Researcher: The target is a nuclear transport factor 2 family protein from Lapidilactobacillus.

Target sequence: METLTEYFTLSDTACHDQASLQKLLTLFADEAIVTDNRGYVYRGREQVDQFFKNFFTENIKLKHIFEVYKQDNRVEVNWGVVGQKEKSRKIFALTGTDLATLDDRGKIINLRVTTNH

Starting antibody Fv, numbered sequentially along the heavy (H:) and light (L:) chains: VH: QVQLQESGPGLVKPSETLSLTCTVSGGDDDDDDNDIGWIRQPPGKGLEWIGSITYGGYTFYNPSLKSRVTISVDTSKNQFSLKMNSMTAADTAVYYCARLELYRDDSGGDTYSRYFAYWGQGTLVTVSS VL: QSALTQPPSVSGAPGQRVAISCTGSSANSAARTSVHWYQQLPRTAPKLLIYGNKKRPSGVPDRFSGSQSGTSASLVITGLQPEDEADYFCQSQEQSLNAKVFGTGTKVTVL

Predicted structure:
Amino acid sequence: METLTEYFTLSDTACHDQASLQKLLTLFADEAIVTDNRGYVYRGREQVDQFFKNFFTENIKLKHIFEVYKQDNRVEVNWGVVGQKEKSRKIFALTGTDLATLDDRGKIINLRVTTNH
Amino acid sequence: QVQLQESGPGLVKPSETLSLTCTVSGGDDDDDDNDIGWIRQPPGKGLEWIGSITYGGYTFYNPSLKSRVTISVDTSKNQFSLKMNSMTAADTAVYYCARLELYRDDSGGDTYSRYFAYWGQGTLVTVSS
Amino acid sequence: QSALTQPPSVSGAPGQRVAISCTGSSANSAARTSVHWYQQLPRTAPKLLIYGNKKRPSGVPDRFSGSQSGTSASLVITGLQPEDEADYFCQSQEQSLNAKVFGTGTKVTVL
């Protein structure tokens, strides 16, 4: 399974299934860099893992539709998501684009998340 | 109009833990840009960023202070907390909380910058035996 | 932590122009991001004066202006007034660490 396809598939269940969350975290290289849609940068195993743990705690329901475009080791994903915030209970819908780079093992080494707003 | 108010003790004994609270009111905010930062200023000196927290609870710390600082949020009360362990006389300062807002650079790069748009009035914390 | 360097003080007579520089290292992320400016009147909290290098929030007079070039930014006050006597701080961020960085501060004296 293509790495980003698996990442978005697991993202729908990671908020309520610990096995999905743990598997999703394994898709990233230990030295991965994640830039979120607000410009924060998370570097390395600890920061990247904590970012996703927080993210899937904040969002209690998620459902993605996505298309993956891969060229060499670069992957672009155009996506839409519906979800619900844990605290406010507000339902949301967003679209966006992820740009990723994979290493030689197919692990995500760089991920940049952009939302369309 | 966003307003921030710091609260906590003005006097702390050496080696003890400082605990401050920032209460945020007046915000009309439907987006995710509700980050709060803590800044301190020793008397007669410049500004030092201590750390910040997203509304979702993710924290960023000044590396020089990280080992003794904890920032947290209680979203049900719109309250943000700062705890700083092992206080010394060098930690005597005015402590501010401030709301961070996002600026995206127009240059077309993915460069983001945050600025402190609204500040609390500050609270003086003196470390003295 | 990285610092942005400012002159310790500048002075001018009422009506004159003063400029405050804010200089960072050419190689780090703080030098590549927008610079923001704060005014701190005596015994008060800092107040946002300029953001995004040159943008003025509502209520800030147009005699305050900012610019950025390379690793340096500048705040200019034209038509200097007695109430402009204050400390001024620039601020940016170290992108790789998400760290906020303040300049060393400049005292403006109105003669």

Modeller: All structures and binding outcomes here are computed, not measured.

Researcher: The first round changes H:tyrosine 58 to phenylalanine and H:tyrosine 112 to leucine. H:Tyr58, in CDR-H2, rests against target Tyr42 and Gln50, and H:Tyr112, in CDR-H3, against Arg38 and Gly39. Which way would binding move?

Modeller: Upward, the predictions say, so this becomes the current lead. H:Phe58 adds target Gln47 and Phe51 to its contacts, H:Leu112 keeps only Arg38, and H:Arg104 gains a hydrogen bond and packing with target His117. Losing the hydroxyl may let ring 58 settle closer, but the credit cannot be divided between the changes.

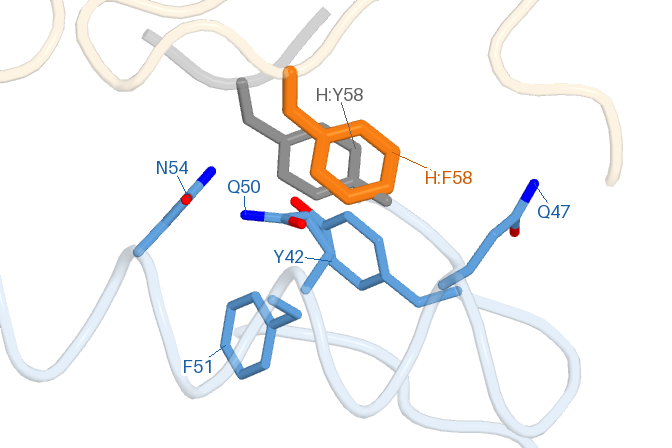
H:tyrosine 58 to phenylalanine, with the old side chain gray, the new one orange, and target Tyr42, Gln47, Gln50, Phe51 and Asn54 blue. These views use one predicted model apiece and draw its polar contacts as dashes; the text follows the consensus of the predictions, so the two can differ.

Researcher: That ring now meets target Tyr42, Gln47, Gln50 and Phe51. After changing H:phenylalanine 58 to proline, does the antibody bind more or less avidly?

Modeller: Less avidly, by prediction, and the lead stays. Proline reaches only target Tyr42 and Asn54. It probably gives up the aromatic packing without offering a polar group in return.

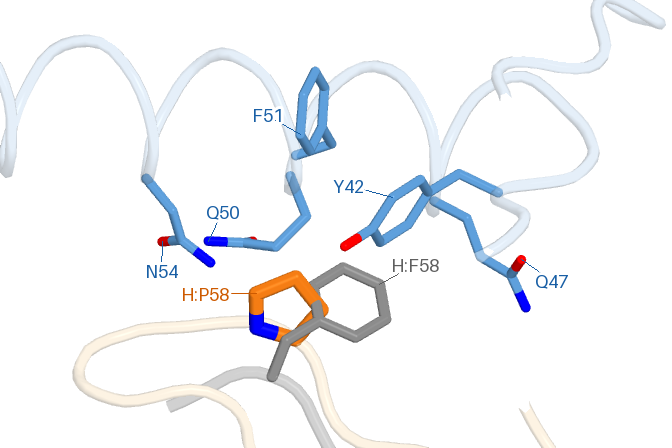
H:phenylalanine 58 to proline, with target Tyr42, Gln50, Phe51 and Asn54.

Researcher: H:Leu102 in CDR-H3 just grazes target Arg38. Does changing H:leucine 102 to tyrosine sacrifice binding strength?

Modeller: Yes, a great deal of predicted strength, so we keep leucine. No reliable binding arrangement emerges. The ring may be too bulky here, though so faint a contact does not explain the loss.

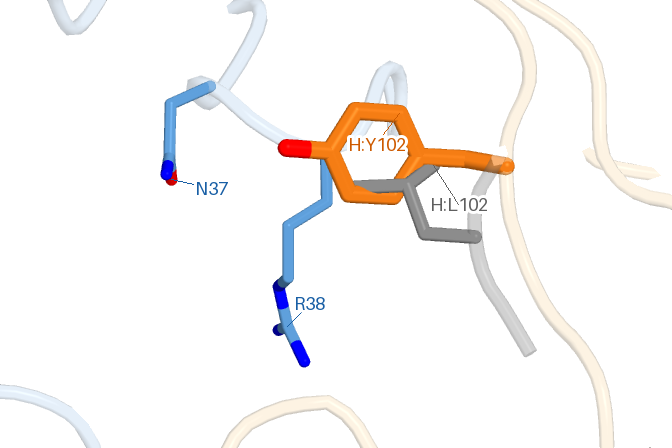
H:leucine 102 to tyrosine, with target Asn37 and Arg38.

Researcher: H:Tyr55 in CDR-H2 hydrogen-bonds to target Lys87. How does changing H:tyrosine 55 to aspartate affect the thermodynamic favourability of binding?

Modeller: It is about the same in the model, and the lead keeps tyrosine. Aspartate makes no lasting target contact, despite a charge that could suit lysine. The original hydrogen bond seems to contribute little.

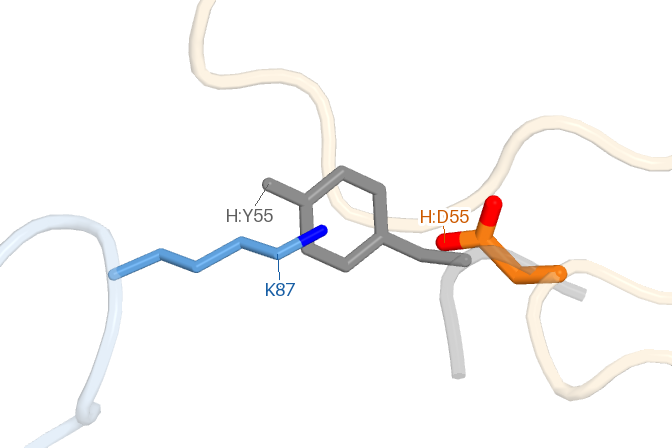
H:tyrosine 55 to aspartate, with target Lys87.

Researcher: H:Asp32 in CDR-H1 forms a salt bridge with target Lys85, and the backbone of H:Gly56 in CDR-H2 hydrogen-bonds to Asn54. Would changing H:aspartate 32 to serine and H:glycine 56 to lysine destabilise the complex?

Modeller: Yes, it is predicted to be less stable, and neither change is kept. The docking becomes uncertain. Serine cannot form the salt bridge, and lysine may crowd a close backbone approach, so either could be responsible.

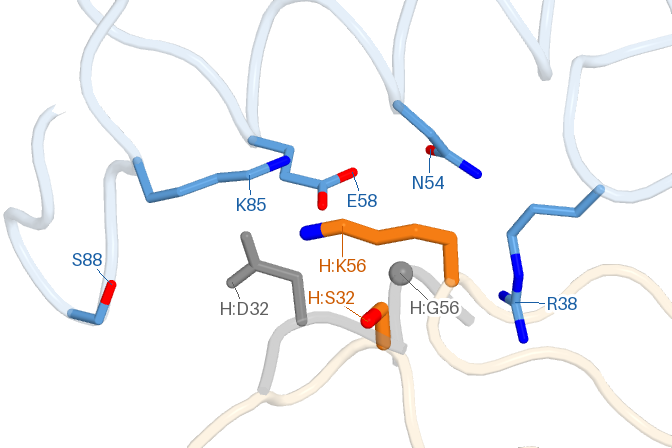
H:glycine 56 to lysine and H:aspartate 32 to serine, with target Arg38, Asn54, Glu58 and Lys85.

Researcher: H:Arg104 in CDR-H3 bonds to and lies against target His117. L:Asn98 in CDR-L3 rests on target Tyr40 and hydrogen-bonds to the Val41 backbone. If the lead changes H:arginine 104 to serine and L:asparagine 98 to valine, where does binding go?

Modeller: Sharply downward in the prediction, so the lead stands. The model cannot place the antibody with confidence. Serine lacks arginine's reach and valine's side chain cannot hydrogen-bond, so two anchors may be lost together.

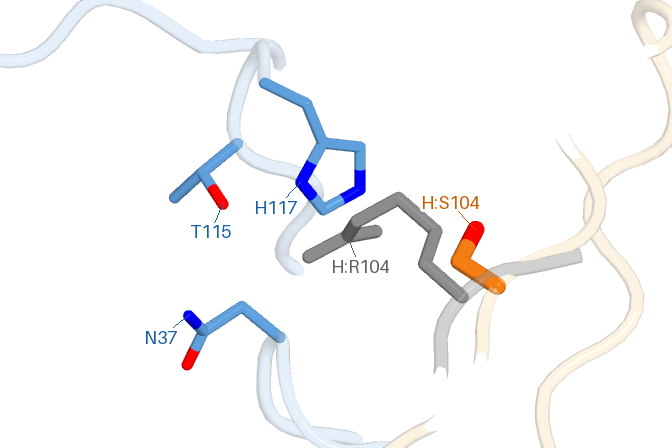
H:arginine 104 to serine, with target Asn37, Thr115 and His117.

Researcher: The next round changes H:aspartate 32 to tryptophan and H:phenylalanine 58 to tyrosine. The aspartate pairs with target Lys85, and the phenylalanine sits against Tyr42, Gln47, Gln50 and Phe51. Is binding more or less avid?

Modeller: Far less avid, as modelled, and both are dropped. There is no dependable structure to inspect. The starting design accommodated tyrosine 58, which casts suspicion on swapping a small acid for bulky tryptophan, but that change is not isolated.

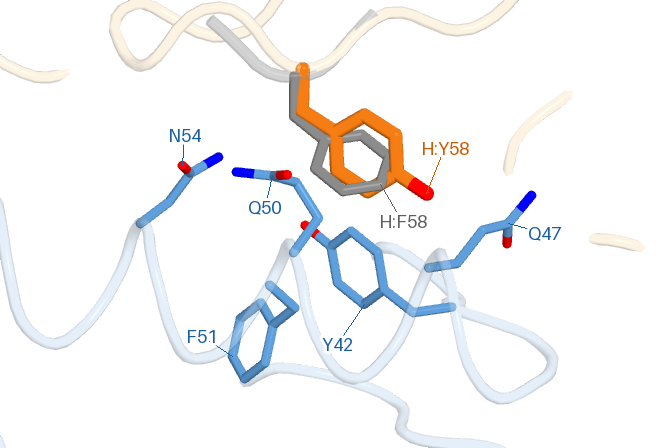
H:phenylalanine 58 to tyrosine, with target Tyr42, Gln47, Gln50 and Phe51.

Researcher: Back to H:Leu102 and its light touch on target Arg38. Does changing H:leucine 102 to phenylalanine cost strength?

Modeller: Yes, the predicted cost is large, and leucine stays. Again the complex has no trustworthy arrangement. Since both aromatics fare badly, the likely trouble is the ring's size or shape rather than tyrosine's hydroxyl.

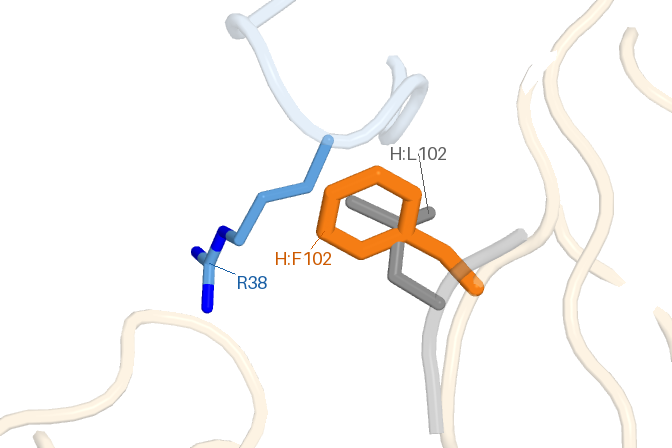
H:leucine 102 to phenylalanine, with target Arg38.

Researcher: Now take H:phenylalanine 58 to tyrosine with L:asparagine 98 to glutamine. The first lies on target Tyr42 and the helix bearing Gln50, while the second meets Tyr40 and the Val41 backbone. What happens to the favourability of binding?

Modeller: The computed favourability falls steeply, and the lead is unchanged. No binding mode is convincing. Glutamine's extra carbon may misplace the amide that bonds to the backbone, though the restored hydroxyl at H:58 could also contribute.

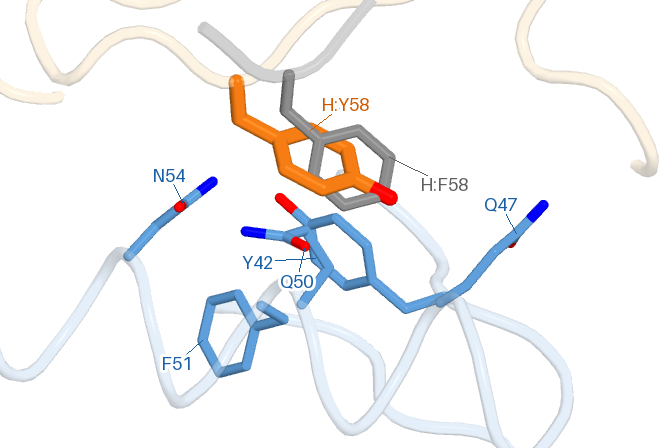
H:phenylalanine 58 to tyrosine, with target Tyr42, Gln50, Phe51 and Asn54.

Researcher: H:Phe58 still covers target Tyr42, Gln47, Gln50 and Phe51. Would you expect changing H:phenylalanine 58 to asparagine to destabilise the complex?

Modeller: No, the model has it stabilised, making this the current lead. H:Asn58 keeps the contact with target Tyr42 and hydrogen-bonds to Asn54. A well-placed polar partner apparently outweighs broader aromatic packing, and proline could supply neither.

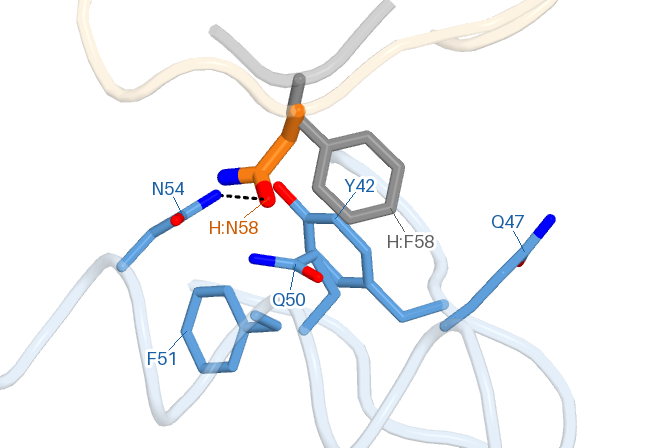
H:phenylalanine 58 to asparagine, with target Tyr42, Gln50, Phe51 and Asn54.

Researcher: H:Arg114 in CDR-H3 hydrogen-bonds to target Tyr40 and the Arg38 backbone and packs against both residues, with its positive charge near that of Arg38. Which direction would binding take on changing H:arginine 114 to histidine?

Modeller: Upward, by prediction, and the change joins the lead. H:His114 lies against target Tyr40, while H:Leu102 now packs properly on Arg38. Mostly neutral histidine probably relieves enough charge repulsion to outweigh the lost contacts.

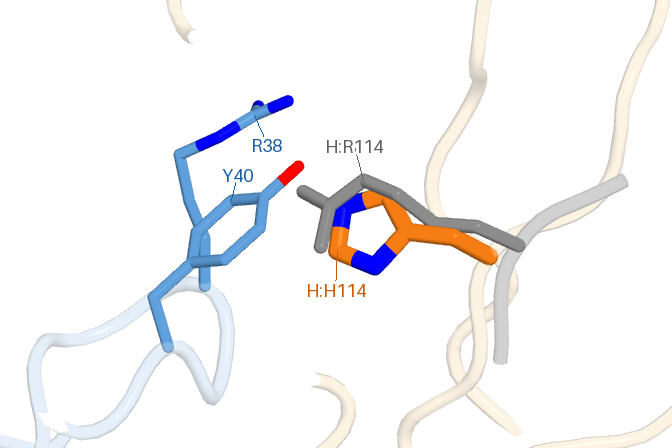
H:arginine 114 to histidine, with target Arg38 and Tyr40.

Researcher: In this lead, H:Asn58 nestles against target Tyr42 and Asn54 and hydrogen-bonds to the latter. After changing H:asparagine 58 to serine, is binding more or less avid?

Modeller: Less avid, the model suggests, so asparagine remains. Serine keeps the hydrogen bond and the Tyr42 contact but loses the packing on target Asn54. The site seems to reward filling the space as well as making the bond.

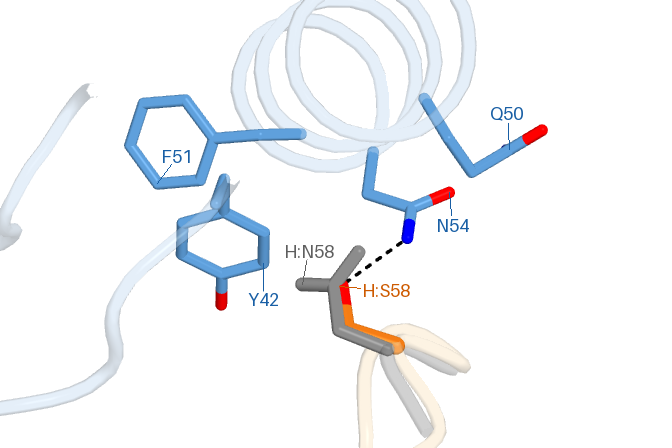
H:asparagine 58 to serine, with target Tyr42, Gln50, Phe51 and Asn54.

Researcher: H:Phe60 in CDR-H2 rests on target Tyr40 and Tyr42. H:Arg104 lies against His117 and hydrogen-bonds to it and to the Asn37 backbone. Does changing H:phenylalanine 60 to histidine and H:arginine 104 to aspartate sacrifice strength?

Modeller: Yes, predicted strength drops heavily, and neither is carried forward. H:His60 still meets both tyrosines, but H:Asp104 loses the hydrogen bonds and only brushes target His117. H:Asp32 also loses a backbone bond to target Arg38 while gaining packing on Lys85. The contacts point toward position 104, although histidine may share the blame.

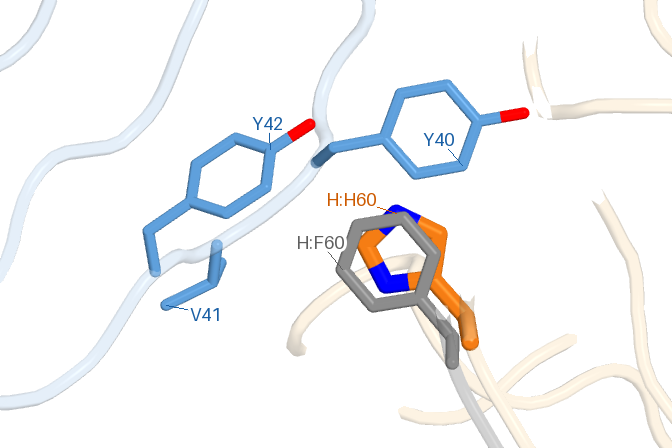
H:phenylalanine 60 to histidine, with target Tyr40, Val41 and Tyr42.

Researcher: H:Asn34 in CDR-H1 has no consistent target contact, and L:Lys100 in CDR-L3 only skims target Tyr40. How is the favourability of binding affected by changing H:asparagine 34 to tyrosine and L:lysine 100 to tyrosine?

Modeller: It rises in the prediction, and both enter the lead. Neither tyrosine gains a target contact. Elsewhere, L:Gln95 picks up a hydrogen bond to the target Gly39 backbone and L:Asn98 packs on Tyr40, while H:Asp32 and H:Gly56 lose backbone bonds to Arg38 and Glu58. The effect may be indirect, and the contacts do not clearly explain it.

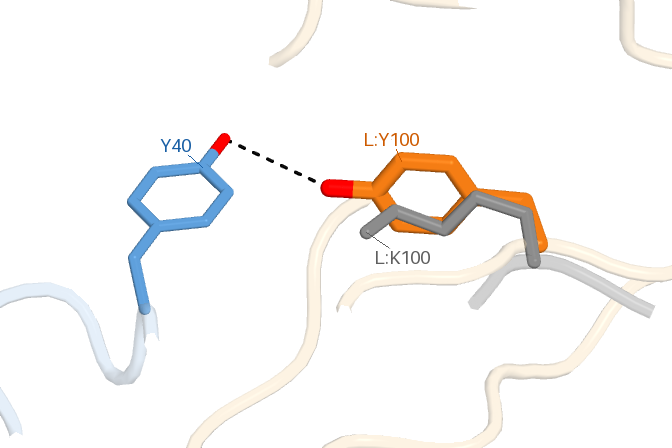
L:lysine 100 to tyrosine, with target Tyr40.

Researcher: Which design comes out best overall?

Modeller: That one, with a confidently modelled interface and far better predicted binding than the start. It carries H:Tyr34, H:Asn58, H:Leu112, H:His114 and L:Tyr100.

Final sequence: VH: QVQLQESGPGLVKPSETLSLTCTVSGGDDDDDDYDIGWIRQPPGKGLEWIGSITYGGNTFYNPSLKSRVTISVDTSKNQFSLKMNSMTAADTAVYYCARLELYRDDSGGDTLSHYFAYWGQGTLVTVSS VL: QSALTQPPSVSGAPGQRVAISCTGSSANSAARTSVHWYQQLPRTAPKLLIYGNKKRPSGVPDRFSGSQSGTSASLVITGLQPEDEADYFCQSQEQSLNAYVFGTGTKVTVL

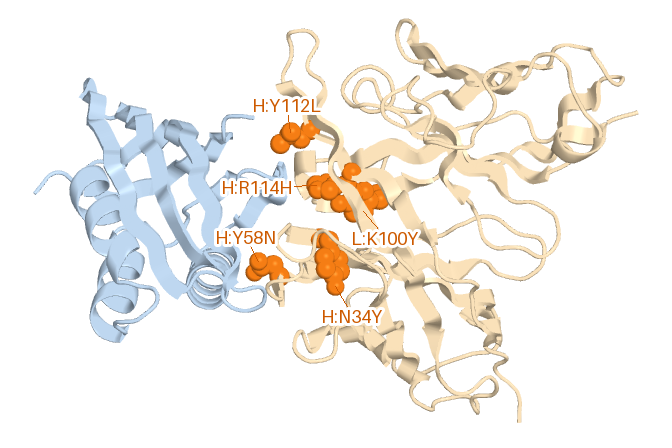
The final complex, with the target pale blue, the binder pale orange and side chains that differ from the start as orange spheres.

Researcher: What does this target want from a binder?

Modeller: The predictions favour a grip centred on target Arg38 through Tyr42. Arg38 takes a salt bridge from H:Asp35 and packing from leucines at H:102 and H:112. Tyr40 is surrounded by H:Asp35, H:Thr54, H:Phe60, H:His114 and L:Asn98, while L:Gln95 and L:Asn98 hydrogen-bond to the Gly39 and Val41 backbones. At the edges, H:Asp30 pairs with target Lys90, and the long H:Arg104 reaches Asn37 and His117. At H:58, the preference is for a small amide that both packs against and bonds to target Asn54.

They disfavour aromatics at H:102, proline or serine at H:58, and arginine at H:114 beside target Arg38. Replacing H:Asp32, H:Gly56, H:Phe60, H:Arg104 or L:Asn98 also looks risky, though that evidence comes only from paired changes.